# Fitting a Minibinder to a DUF3168 Protein

The surface this binder covers runs from a largely nonpolar patch, across a helix and an exposed strand edge, to a basic stretch near the end of the chain. It belongs to a DUF3168 domain-containing protein from Actinomycetes.

Target sequence: MGFAHEATIVLEAPGDVRAPGAAITVALCGHWDHEPPCPIAPHHTAADRRGGTVRVRVLFAAEAEAESEVRARITAALARGTLTGPDGTTTRWRLLDTRPARPRAEELPHVERLRRG

Starting 74-residue minibinder: MYLRIELDGETRIYEVPGAKDPEEAWEAVIYALDERDPDILRLSARGNVMVVTYYEGETVHRARVVALRKEELN

Co-folded model of the target and the binder:
Amino acid sequence: MGFAHEATIVLEAPGDVRAPGAAITVALCGHWDHEPPCPIAPHHTAADRRGGTVRVRVLFAAEAEAESEVRARITAALARGTLTGPDGTTTRWRLLDTRPARPRAEELPHVERLRRG
Amino acid sequence: MYLRIELDGETRIYEVPGAKDPEEAWEAVIYALDERDPDILRLSARGNVMVVTYYEGETVHRARVVALRKEELN
């Protein structure tokens, strides 16, 4: 099934607008040393700077019984509020809100690609 | 550390000087991959090997990434 999740964050300057999405991917893929394999859900993340805030949107595919776990991992990654990139630069942010959303009509082909994968 | 990446039938080696272990290398790969606006379909990691399957545009890619220290390069 296809799902969407949204959040609003405030990046601490200077910061990388890509960092929250990367943190979500890390959380959904698991940097744990054991099974099962990541990602827990096929997904796509987008970040859009809107003035002083950033809107984060996640599209993911999961079985219905896995939806709540996926949303919890997304929320936890965003609540942690930090990610250090490969050059050692750390981006920090503050989570303002997070909520479930529905895929938009124009996103349905995207969701189908995530489902097939 | 170094990454040996097998992608689309080619093998290339990249340096990741900021990574001290495989977990930091995986984060670096994920961070760099985000620039391609990917659909992350599958990612699994065990030991020093990670496999990522993703869409970029309309093409699916499967990358096998091996994290290596300098003395492990062949």
């Amino acid at each position: 099934m296809g799902f969407a999740h949204e959040a609003t964050i405030v990046l601490e300057a200077p910061g990388d607008v890509r960092a929250p999405g990367a943190a979500i991917t890390v959380a959904l893929c698991g940097h744990w040393d054991h099974e099962p394999p990541c990602p827990i859900a096929p997904h796509h993340t987008a970040a859009d700077r809107r003035g002083g805030t950033v809107r984060v949107r996640v599209l993911f595919a999961a079985e219905a019984e896995a939806e709540s776990e996926v949303r919890a991992r997304i929320t936890a990654a965003l609540a942690r509020g930090t990610l250090t990139g490969p050059d050692g630069t750390t981006t920090r942010w503050r989570l303002l809100d997070t909520r479930p959303a529905r895929p938009r009509a124009e996103e349905l082909p995207h969701v189908e690609r995530l489902r097939r994968g | 550390m170094y990454l040996r990446i097998e992608l689309d039938g080619e093998t290339r080696i990249y340096e990741v000087p900021g990574a001290k272990d495989p977990e930091e290398a995986w984060e670096a790969v994920i961070y760099a991959l985000d620039e391609r606006d990917p659909d992350i379909l599958r990612l699994s990691a065990r030991g020093n090997v990670m496999v990522v399957t993703y869409y970029e545009g309309e093409t699916v890619h499967r990358a096998r990434v091996v994290a290596l220290r300098k003395e492990e390069l062949n």

Every structure and outcome here comes from computation, and none from an experiment. Each mutant is made from and compared with the parent, the best binder so far.

## Tyr31Lys + Leu41Val

Q: Suppose Tyr31Lys + Leu41Val is introduced into the binder. What happens to binding?

A: It probably weakens greatly, so the parent stays. Binder Tyr31 hydrogen-bonds to target Asp16 and covers Leu83, Gly85 and Pro86, while binder Leu41 meets target Leu114 and Gly117. The mutant cannot be placed reliably, and either change could be responsible.

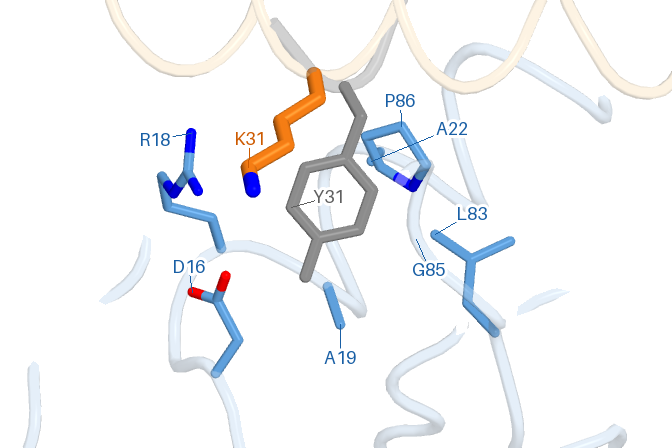
Tyr31Lys laid onto the parent's pose, with the old side chain gray, the new one orange, and target residues including Asp16, Leu83 and Pro86 blue. The close-ups each come from a single predicted structure, whose polar contacts are dashed; the description keeps to bonds found in a majority of the models.

## Asp37Leu

Q: With Asp37Leu, is binding tightened or loosened?

A: Loosened, by the prediction, and the mutation is dropped. Binder Asp37, in a loop, hydrogen-bonds to target His44. A leucine side chain cannot make that bond, which may explain why no dependable binding arrangement emerges.

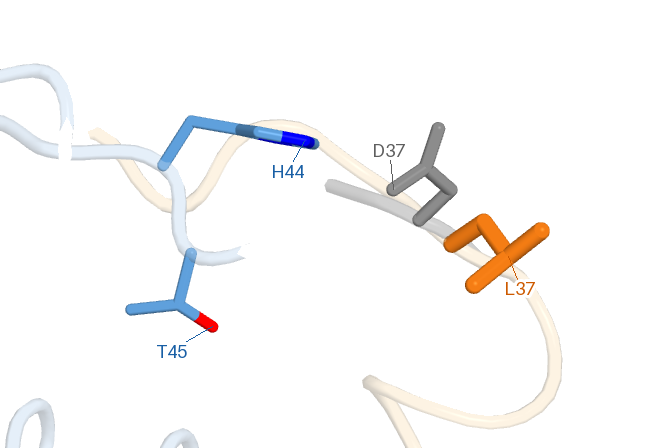
Asp37Leu beside target His44 and Thr45.

## Arg42Ile + Tyr55Gln

Q: Does Arg42Ile + Tyr55Gln affect binding?

A: It seems to: predicted binding falls sharply, and the parent stands. Of these two binder strand residues, Arg42 has no consistent partner, while Tyr55 lies against target Arg113. Losing the ring is a plausible cost, but the mutant's placement is uncertain and neither mutation is tested alone.

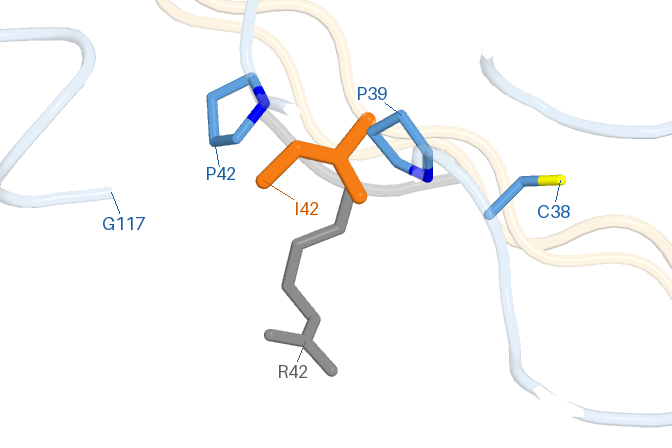
Arg42Ile laid onto the parent's pose near target Cys38, Pro39 and Pro42.

## Glu24Gln

Q: Might the Glu24Gln mutant be expected to bind more poorly?

A: No; it is predicted to bind better and becomes the parent. The mutation removes a negative charge from the binder's helix. Neither side chain touches the target consistently, so the contacts leave the gain unexplained.

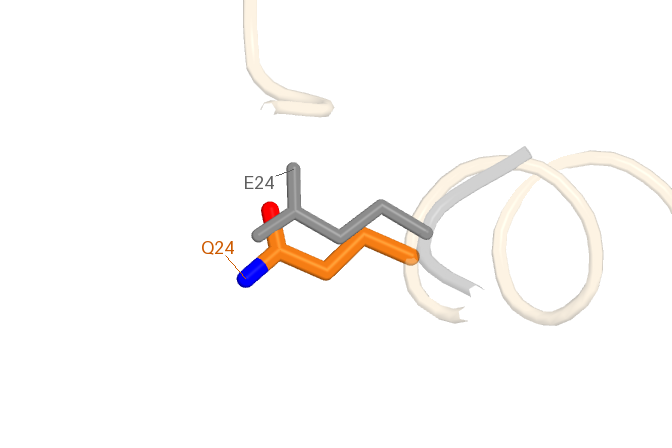
Glu24Gln, with no target residue close enough to draw.

## Asp37Tyr + Leu43Gln

Q: How does Asp37Tyr + Leu43Gln change binding?

A: It severely erodes modelled binding and is set aside. Binder Asp37 pairs with target Arg18 and hydrogen-bonds to His44, while binder Leu43, on the third strand, rests against target Cys29 and Trp32. The mutant finds no convincing pose, perhaps through losing the charge, the nonpolar contact or both.

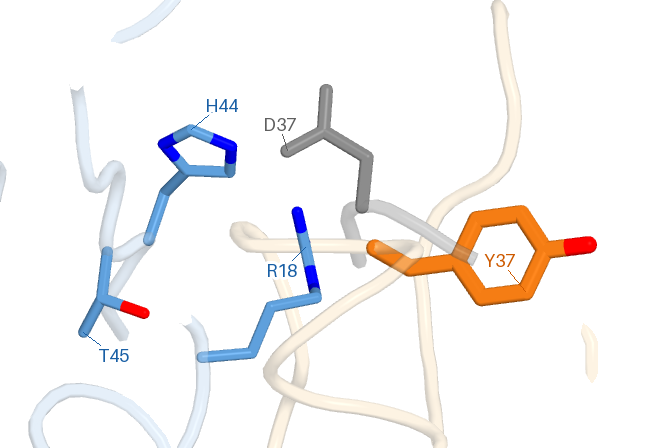
Asp37Tyr laid onto the parent's pose near target Arg18, His44 and Thr45.

## Glu27Leu

Q: Suppose the binder's helix receives Glu27Leu. What happens to binding?

A: It is expected to improve, and Leu27 is carried forward. The glutamate touches target Val26, whereas leucine settles against target Leu83, Gly85 and Pro86, a patch that plausibly prefers a nonpolar partner.

Binder Ala19 and Gln24 also gain hydrogen bonds to the target backbone at Pro86 and Gly85, respectively. Some contacts go, including the hydrogen bond from binder Tyr31 to target Asp16.

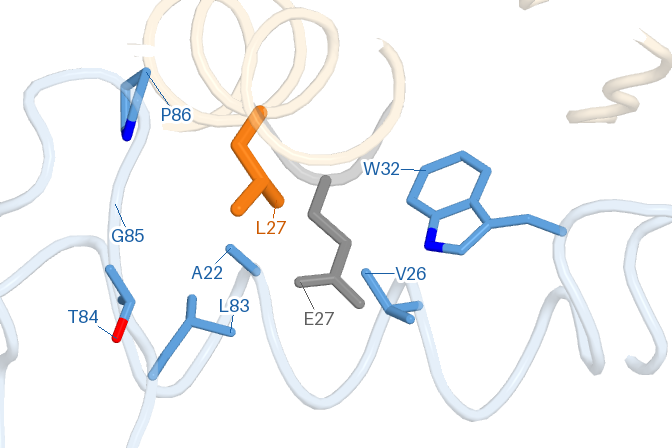
Glu27Leu among target Val26, Leu83, Gly85 and Pro86.

## Arg46Gln

Q: With Arg46Gln, is binding tightened or loosened?

A: Seemingly neither, as computed, so the parent keeps its arginine. In this parent, that third-strand residue only grazes target Asp33, and glutamine only brushes target Trp32. Little appears to be at stake.

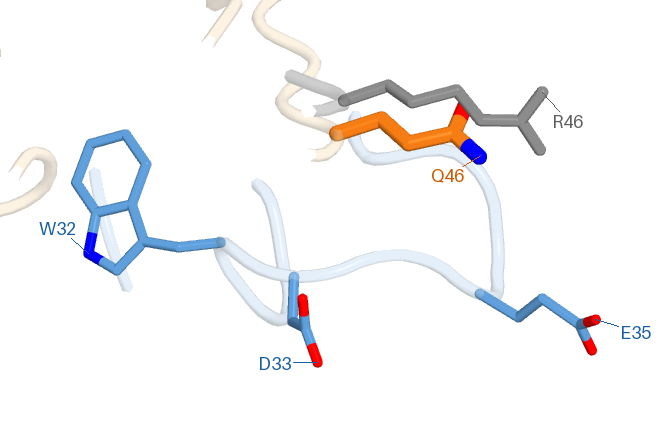
Arg46Gln near target Trp32, Asp33 and Glu35.

## Trp26Phe + Tyr31Phe

Q: Does Trp26Phe + Tyr31Phe affect how the binder holds the target?

A: It doesn't appear to: predicted binding is similar, and the parent stays. Either ring at binder position 26 touches target Trp32. Binder Phe31 keeps the tyrosine's contacts and adds target Leu83, suggesting that the hydroxyl is dispensable here.

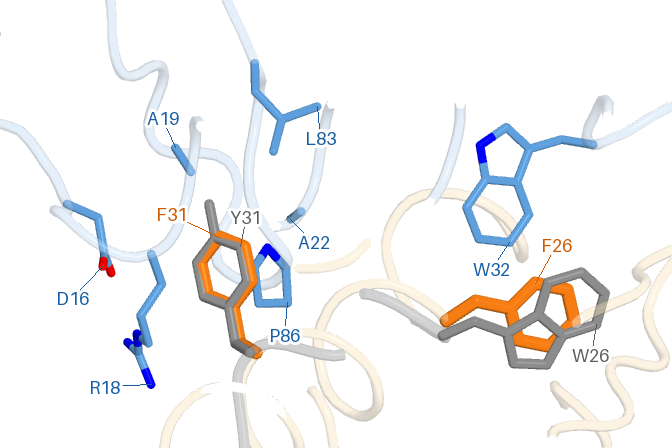
Trp26Phe + Tyr31Phe with target Asp16, Arg18, Trp32, Leu83 and Pro86.

## Tyr31Ser

Q: Might the Tyr31Ser mutant bind more poorly?

A: Yes, much poorer binding is expected, and tyrosine stays. Its ring spans target Asp16, Arg18, Ala19, Ala22, Gly85 and Pro86, whereas serine makes no lasting contact. Binder Val16, Gln24 and Leu27 also lose contacts, so the ring may help seat this whole region.

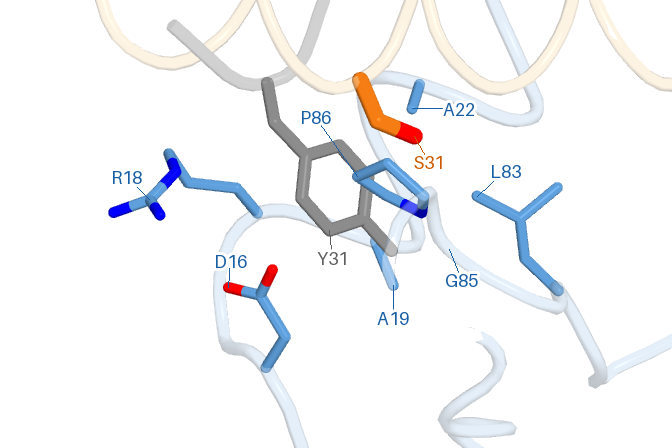
Tyr31Ser facing target Asp16, Arg18, Ala22 and Pro86.

## Asp34Ile

Q: Briefly, how does Asp34Ile change binding?

A: It boosts predicted binding, giving a new parent. From the binder's helix, aspartate touches only target Arg18, while isoleucine also reaches Gly21 and Ala22. These small residues probably leave room on the target helix for a branched, nonpolar side chain.

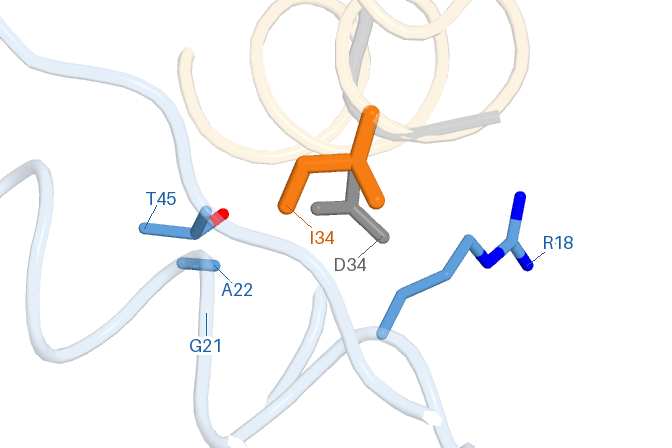
Asp34Ile beside target Arg18, Gly21 and Ala22.

## Tyr31Asp

Q: Suppose Tyr31Asp is introduced. What happens to binding?

A: It is predicted to weaken drastically, so the parent stands. Of the ring's broad contacts, aspartate retains only target Arg18, and it brings a negative charge close to target Asp16. Repulsion may add to the damage, though the serine mutant suggests that losing the ring is enough.

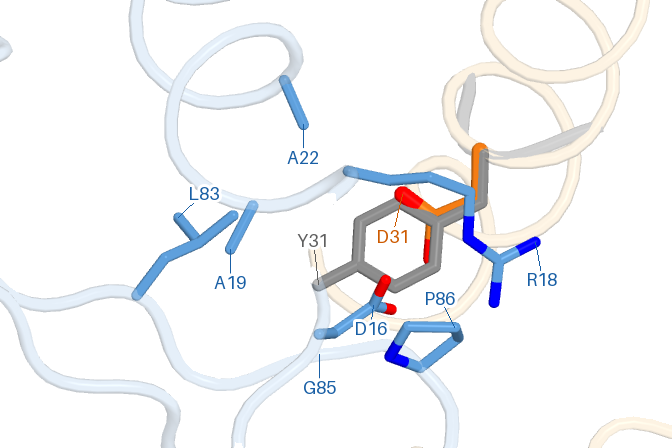
Tyr31Asp with target Asp16, Arg18, Leu83 and Pro86.

## Trp26Phe + Val60Arg

Q: With Trp26Phe + Val60Arg, is binding tightened or loosened?

A: Tightened, by the look of the prediction, and both mutations are kept. Binder position 26 loses its steady contact with target Trp32. On the binder's fifth strand, Arg60 just reaches target Gly117, where valine has no regular partner.

These contacts hardly explain the gain. Trp26Phe also appears in the earlier neutral pair, but neither mutant isolates its effect.

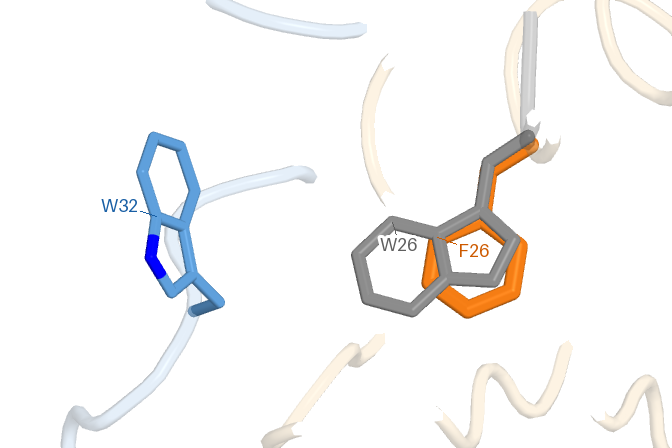
Trp26Phe beside target Trp32.

## His61Lys

Q: Does His61Lys affect binding?

A: Apparently not: computed binding is about the same, and histidine stays. Neither residue engages the target from this fifth-strand position. Binder Ile30 picks up a contact with target Trp32, without evident benefit.

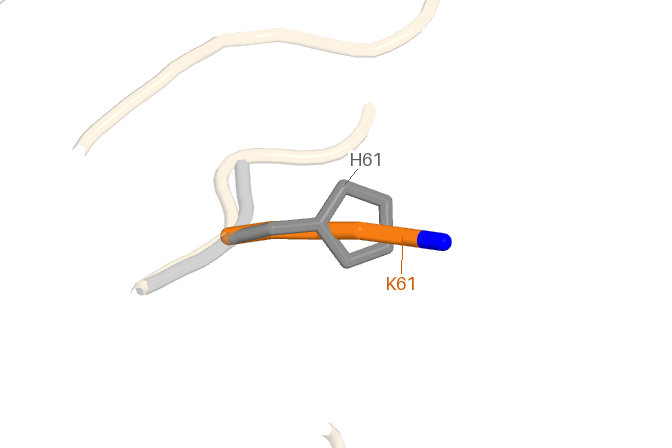
His61Lys, with no target residue near enough to show.

## Glu23Val + Asp39Ser

Q: Might Glu23Val + Asp39Ser be expected to bind more poorly?

A: Yes, poorer binding is expected, and neither mutation is kept. Valine preserves the binder helix's contact with target Trp32. On the third strand, serine still hydrogen-bonds to target His110 but loses aspartate's salt bridge to target Arg113. That loss is a likely cause, although Glu23Val may contribute.

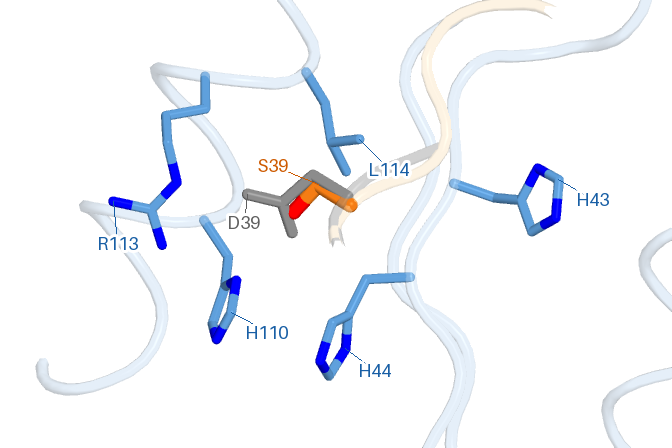
Asp39Ser near target His110, Arg113 and Leu114.

## Ile40Glu

Q: In short, how does Ile40Glu change binding?

A: It erodes predicted binding badly, so isoleucine stays. Binder Ile40 lies against target His43, and their backbones share a hydrogen bond. Glutamate loses both interactions and meets target Pro42 and Leu114 instead, while binder Asp37 loses its packing against target His44. The new charge seems to disturb the third strand's alignment.

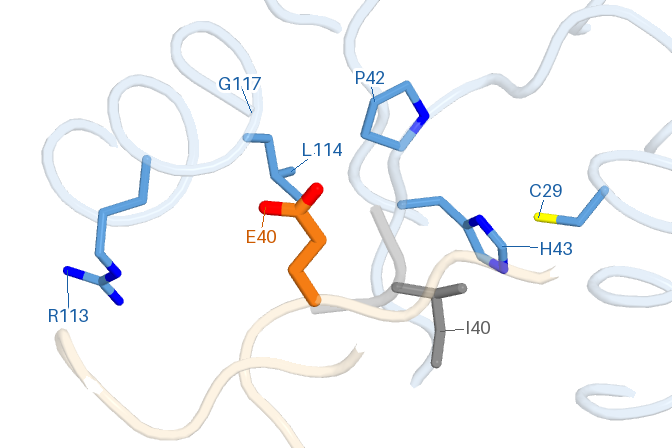
Ile40Glu among target Pro42, His43 and Leu114.

## Gly18Phe + Pro38Ala

Q: Suppose Gly18Phe + Pro38Ala enters the binder's loops. What happens to binding?

A: It is predicted to improve, and both mutations are kept. Binder Gly18 only skims target Pro86, Asp87 and Gly88, whereas phenylalanine rests against Asp87. Alanine, like proline, lightly touches target His43 and His44, and neighbouring binder Asp37 gains a hydrogen bond to target His110. Added ring contact or a freer loop could each help.

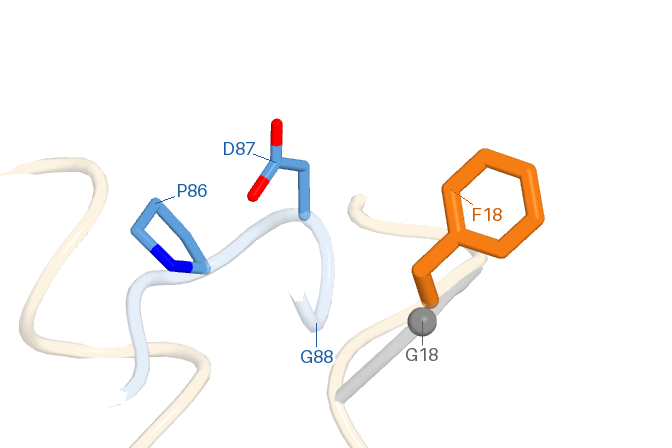
Gly18Phe beside target Pro86, Asp87 and Gly88.

## The resulting design

The overall best carries Gly18Phe + Glu24Gln + Trp26Phe + Glu27Leu + Asp34Ile + Pro38Ala + Val60Arg. It is predicted to bind far better than the start, with a confidently modelled interface.

Final sequence: MYLRIELDGETRIYEVPFAKDPEQAFLAVIYALIERDADILRLSARGNVMVVTYYEGETRHRARVVALRKEELN

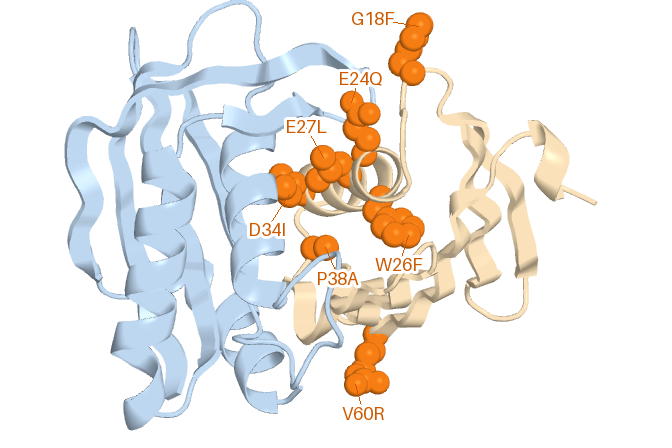
The final complex, with the target pale blue, the binder pale orange, and side chains that differ from the start as orange spheres.

## What this target wants

The predictions favor a nonpolar face on the binder's helix. An aromatic ring at position 31, tyrosine or apparently phenylalanine, bridges the target helix and the patch around target Leu83 and Pro86. Binder Leu27 joins it on that patch, and binder Ile34 covers target Gly21 and Ala22.

Along the following loop and strand, they favor mixed chemistry: binder Asp37 bonding to target His44, and binder Ile40 pairing with target His43. Evidence from double mutants, which is less certain, supports keeping an acid at binder position 39 for target Arg113, leucines at 41 and 43, and a ring at 55.

The changes to avoid, on these predictions, are a small polar or charged residue at binder position 31, a nonpolar replacement for Asp37, and an acid in place of Ile40.